Side-chain swaps in a nanobody against TsaE

The target was the tRNA threonylcarbamoyladenosine biosynthesis protein TsaE from Eubacteriales, possibly a single domain of it. All structures and outcomes here were computed, and none was tested by experiment.

Target sequence: MIGNNIGRNAKPDDVICLVGDLGVGKTIITKGIAEALRINENITSPTFTIVNEYEGVNLNLYHFDTYRIVDENEMWEIGFEEYLYKKGICVIEWADTIKNLIPKNSIWIYIEKDLSKGEEYRKITIEN

Starting nanobody: EVQLVESGGGLVQAGGSLRLSCVASGITISDYLLAWYRQPPGNERDWVATIIAGLTFYADSVKGRFTVSRDNAKNTLYLQMNSLEPEDTATYYCWDIFRDIWGQGTLVTVSS

Predicted structure:
């Protein structure tokens, strides 16, 4: 019996959380998602603006960087809860800083370096 | 060193099915962020499907007909292609998004 790890289709309002230190590749993953959404714009992390919006062919991308968030009220001020239901896909870098605001059914991707296995090595852990 | 090797291509009649395999070596597939692309004869590579953390994305042209899956025990990514059409004729490539590594490709020819 083969093929037991069939994924599920991405759908509106999916939330993908990326956790890892600077330079581990979080934005590279976001670029891969953006390409799958047929977004032709350059993807950059919105460290100061907190959120960037991108129009895709079928689904929009809402790309967050919450690195600078100290108080969860800052997320309220940008309308974070509204993005969760705008029928796009949310990709949140540094999502652990706002873990209390993240829906329980969100996808969590942890990215770690291990220099004992080379500078290009990355360990990726996925929790649903 | 990480390598990706595609297989399973061939000649198939329209309406038929084919399953492509992408075998990874040098790394465990569970650590991969992987995509399928295809290059029709005389054209540029075109995105087909992506799997990230168990979440799948499909090009509109293949949605409902193609399915991505993986078998961690065999370190293999699959692309199941059903209801094939002549427009699906292409060389199919798997791509490790994170490491920017491509396989050599496997040719699929769909005859009418």

Numbering is sequential along each chain, with no antibody scheme applied. Residues belong to the nanobody unless marked as the target's.

In the starting model, CDR2 lay along the target's N-terminal strand, with backbone hydrogen bonds from G54 and T56 to target R8 and A10. I52, A53, L55 and F57 met a largely hydrophobic surface that included target I16, I33, L37, I107 and I109. L33 of CDR1 and F98 of CDR3 both rested against target I29, while framework Y37 hydrogen-bonded to target E35. Each variant was compared with the working design, the best one up to that point.

1. T50L/Y58V/F98L was far inferior to the start by the score. No reliable binding pose emerged. In CDR2, T50 had grazed target A36 and Y58 had leaned on target N9, while F98 had covered target G25, I28, I29 and R122. Losing two aromatic rings may have mattered, but the three swaps could not be separated.

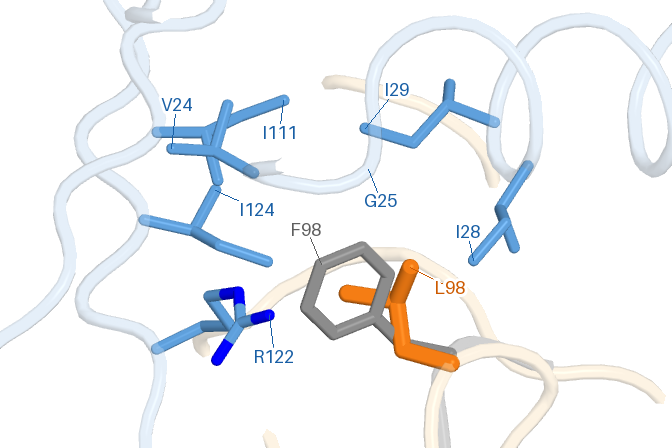
F98L laid onto the earlier pose, with the old side chain gray, the new one orange and target residues, including I28, I29 and R122, blue. Here and below, any dashes link polar atoms that lie close in one sampled model; the text counts only contacts that most of the models share.

2. G54I/T56M/I97L was predicted to be beneficial and became the working design. I54 kept its backbone bond to target R8 and added a side chain against target I107 and N128. M56 gave up threonine's side-chain hydrogen bonds but kept the backbone pairing and lay along target R8. L97 in CDR3 settled on target G32, and framework R70 lost a backbone bond to target N5. Extra nonpolar contact plausibly helped, though no single swap could be credited.

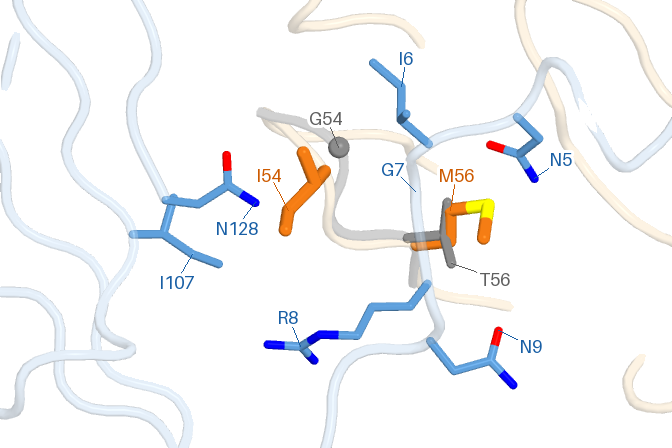
T56M and G54I beside target G7, R8, N9, I107 and N128.

3. I29V was predicted to be neutral and was not kept. This CDR1 isoleucine had touched target R122, whereas the shorter valine made no lasting contact, suggesting that the interaction contributed little.

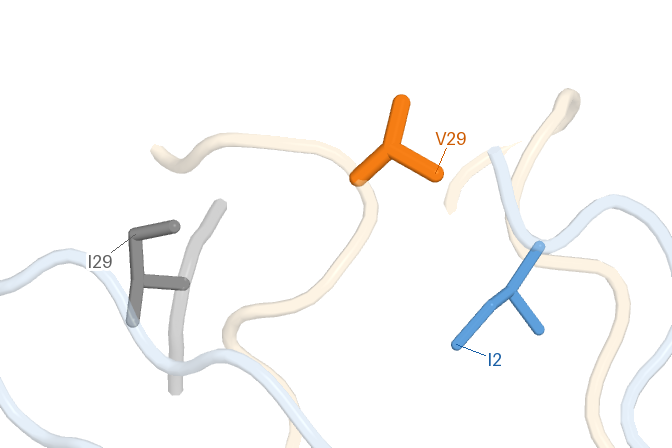
I29V with target I2, the old binder laid onto the new pose.

4. L55S was predicted to be strongly deleterious. The complex could no longer be placed with any certainty. L55 had nestled among target R8, A10, D14, I16 and I107, and a small, polar serine probably left that partly hydrophobic pocket unfilled.

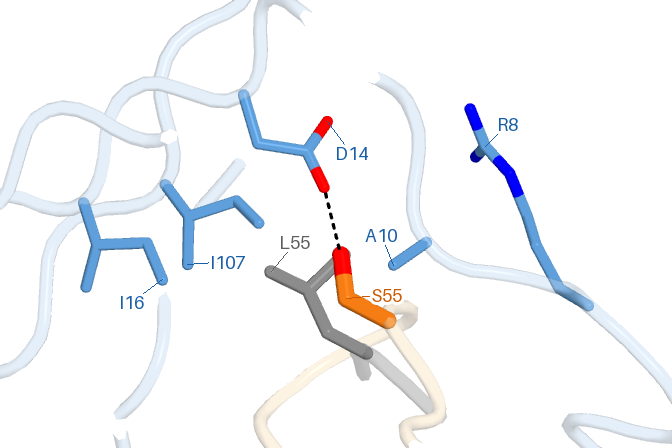
L55S among target R8, A10, D14, I16 and I107.

5. I29E scored about level with the working design, which stayed unchanged. Glutamate traded the contact with target R122 for a salt bridge to target K117 and a hydrogen bond to target Y121. Such polar pairs often gain little at an exposed edge, where water competes for them.

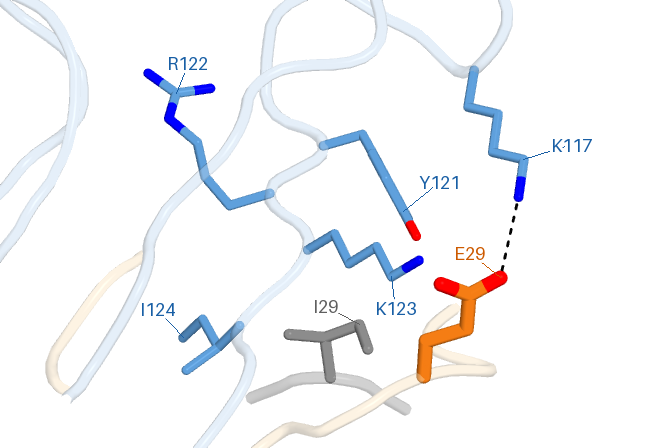
I29E near target K117, Y121 and R122.

6. L55R/Y58L came out far inferior by the score. No dependable pose was found. Y58 had only brushed target N9 in this working design, so suspicion fell on the long, charged arginine replacing the leucine beside target I16 and I107. That reading agreed with L55S, although Y58L may have contributed.

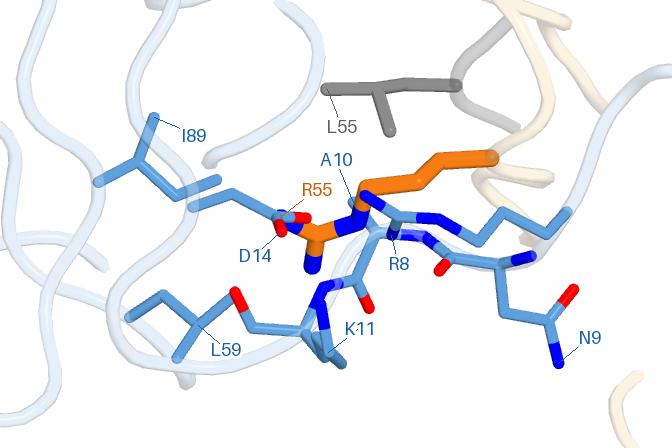
L55R laid onto the earlier pose, near target R8, A10, K11 and D14.

7. I29L made no appreciable difference to the score and was set aside. Like valine, leucine lost the contact with target R122 and found no replacement. Position 29 appeared tolerant of both shape and charge.

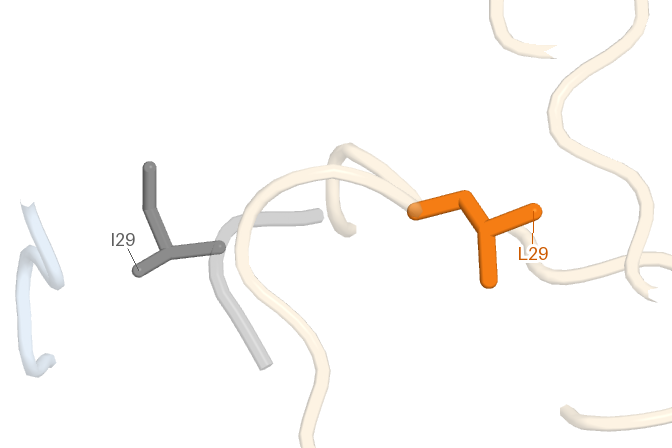
I29L, with the old binder laid onto the new pose and no target residue close enough to draw.

8. I29L/L97F was superior by the score, and both swaps were carried forward. L29 again stayed clear of the target. F97 lay on target G32, and neighboring F98 gained contact with target I124. Since I29L alone had been neutral, the phenylalanine was the likely cause. A helical glycine leaves a flat patch that a ring can cover well.

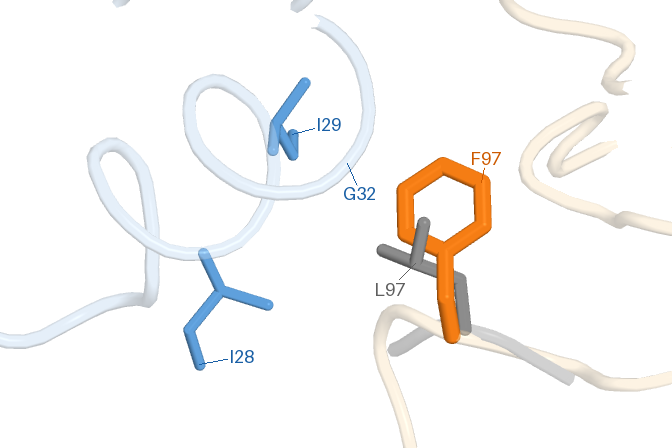
L97F against target I28, I29 and G32.

9. R99G was predicted to be highly deleterious. R99 in CDR3 had made only glancing contact with target R122, which hardly explained so large an effect. However, F98 also lost target I124, so a flexible glycine may have loosened the loop that presents the two phenylalanines.

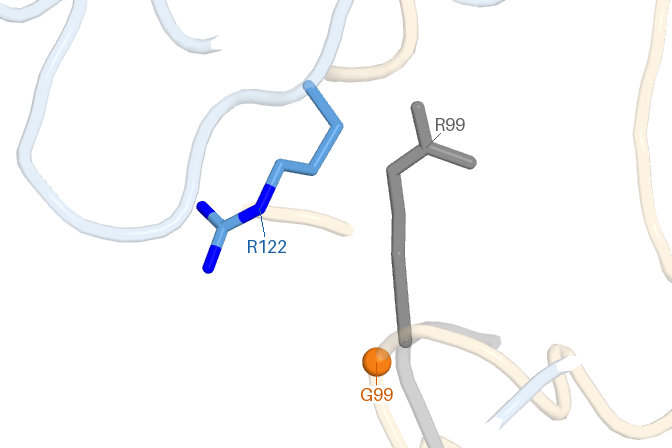
R99G beside target R122.

10. F97V proved far inferior by the score. Valine left target G32 and only skimmed target I28, while both L33 and F98 lost target I124. The short, branched side chain apparently could not reach across the flat patch, and the surrounding contacts suffered too.

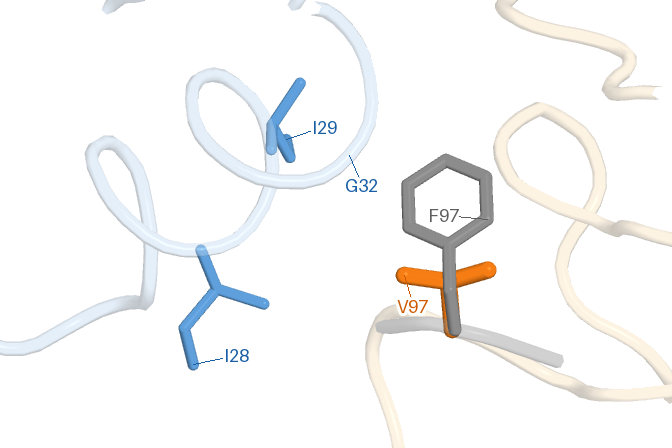
F97V facing target I28, I29 and G32.

11. I52P/Y58I/F97V was predicted to be severely deleterious. The model gave no trustworthy pose. I52 had met target I33, Y58 target N9 and F97 target G32. Proline might have distorted CDR2, but F97V was already very costly alone, so little could be learned about the other swaps.

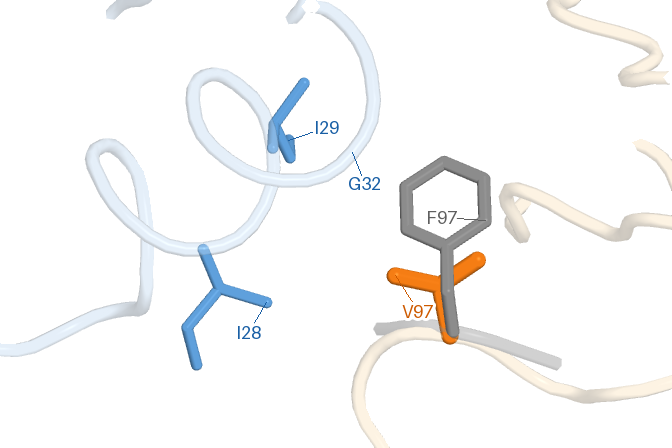
F97V laid onto the earlier pose, with target I28, I29 and G32.

12. F57M was inferior by the score. Methionine in this CDR2 position retained target A10 and A36 but no longer reached target L37, and framework W47 lost target R38. A broad, rigid ring seemed to fill the space between strand and helix better than a flexible chain.

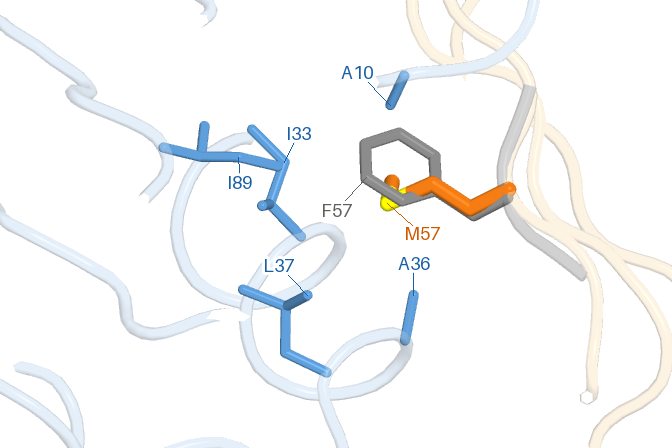
F57M among target A10, I33, A36 and L37.

13. Y32L/L33Y/I51H was predicted to be deleterious. Positions 32 in CDR1 and 51 in CDR2 had no persistent target contact before or after. Y33 kept leucine's partners, target I29 and I124, but F98 lost target I124. Crowding by the tyrosine or altered loop support were possible causes, which the contacts could not distinguish.

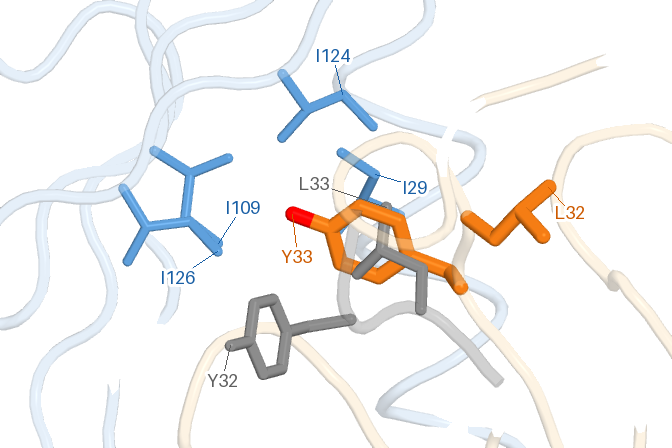
L33Y and Y32L, with target I29, I109, I124 and I126.

14. L55V/F97L/F98S was far inferior by the score. V55 kept only target A10, L97 scarcely reached target G32, and S98 lost the whole patch that phenylalanine had covered. Y32 took up contact with target I124 as L33 lost it. Three hydrophobic side chains shrank together, so the cost could not be apportioned.

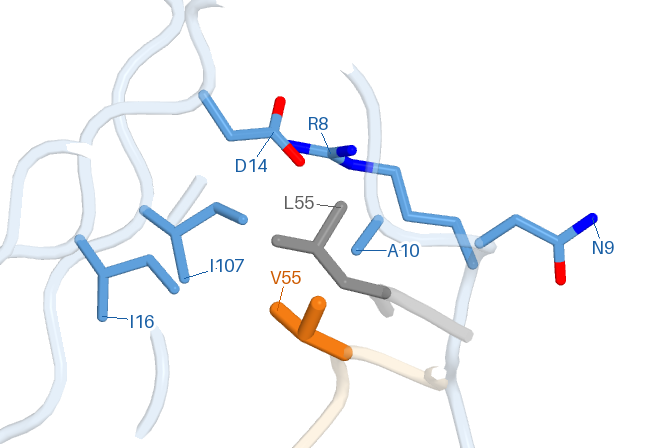
L55V near target R8, A10, I16 and I107.

15. Y58W was predicted to be beneficial and entered the working design. Tyrosine had rested against target N9, whereas tryptophan formed a hydrogen bond with it. That bond, on the strand paired with CDR2, may have outweighed the loss of another between framework D60 and target N58.

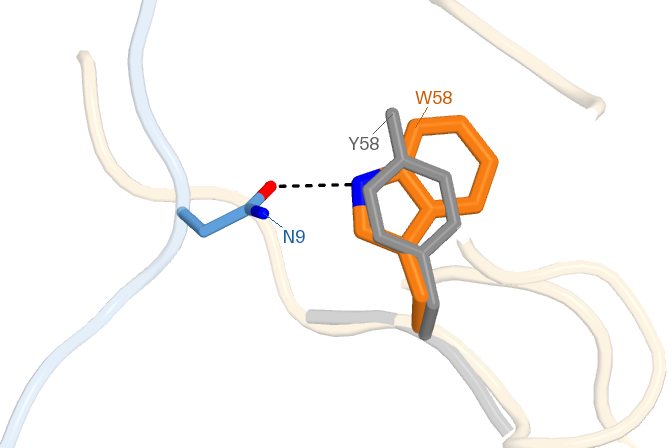
Y58W beside target N9.

16. L29I/L33I/I52L was much inferior by the score. Position 29 remained out of contact, and I33 kept target I29 and I124. L52 reached beyond target I33 to target I16, I29 and I109, while L55 lost target D14. The wider contact brought no predicted benefit, perhaps because the changed branching at 33 or 52 disturbed a close fit.

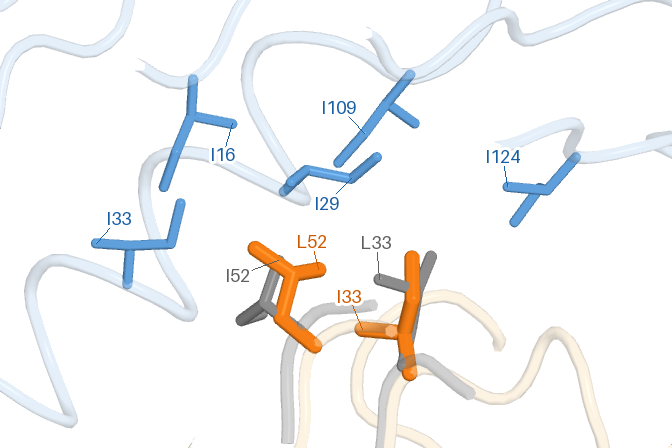
I52L and L33I among target I16, I29, I33, I109 and I124.

17. F98Y was neutral by the score and was not adopted. Tyrosine preserved the ring's contacts and added a hydrogen bond to the backbone of target V24, while framework R70 lost target I6. The new bond may merely have repaid the cost of removing water from the hydroxyl.

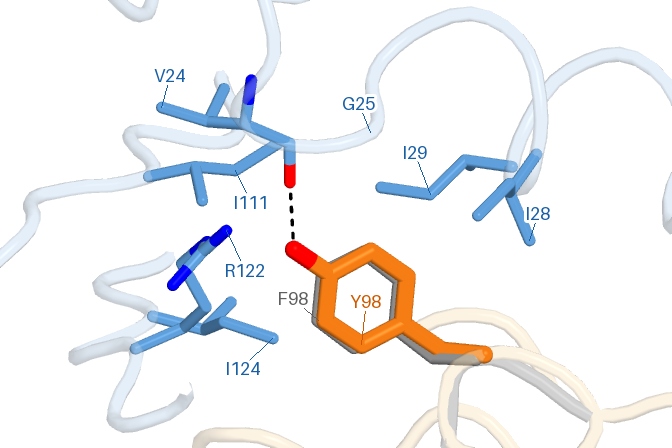
F98Y among target V24, G25, I28, I29, R122 and I124.

18. D31H/I52L/F97L was predicted to be strongly deleterious. H31 in CDR1, like the aspartate, remained at the fringe near target I124. L52 again spread to target I16 and I109, and L97 stayed on target G32. R99 lost a hydrogen bond to the backbone of target R122, and framework S69 gained contact with target I6. The recurrence of I52L cast doubt on it, but removing the ring at 97 was also a plausible cause.

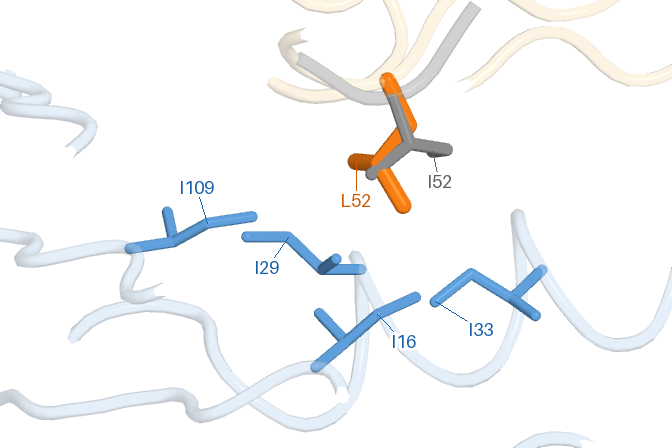
I52L among target I16, I29, I33 and I109.

The best design overall came from variant 15 and carried I29L/G54I/T56M/Y58W/I97F relative to the start. It was far superior to the start by the score, and its interface was predicted with confidence.

Final nanobody: EVQLVESGGGLVQAGGSLRLSCVASGITLSDYLLAWYRQPPGNERDWVATIIAILMFWADSVKGRFTVSRDNAKNTLYLQMNSLEPEDTATYYCWDFFRDIWGQGTLVTVSS

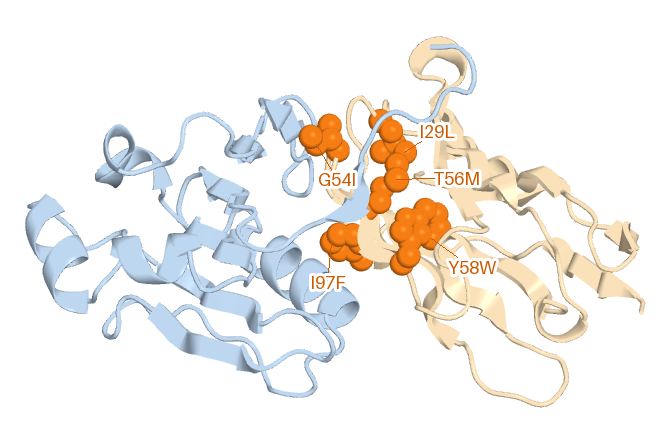
The whole final complex, with the target pale blue, the nanobody pale orange and side chains that differ from the start as orange spheres.

For this target, the predictions favored a CDR2 that paired its backbone with target R8 and A10 and filled the adjoining surface with nonpolar side chains. That meant leucine at 55 beside target I16 and I107, phenylalanine at 57 against target A36 and L37, and tryptophan at 58 bonding to target N9. I54 and M56 belonged to the favored set, though neither was tested alone. In CDR3, the predictions favored phenylalanine at 97 over target G32, phenylalanine or tyrosine at 98 against target I28, I29 and I124, and retaining R99.

The predictions argued against serine at 55, methionine at 57, valine at 97 and glycine at 99. Charge at 55, smaller side chains at 98 and changes to L33 or I52 also fared poorly, but only in combination with other swaps. Position 29 offered freedom without gain, and an added salt bridge or hydrogen bond did not by itself guarantee better predicted binding.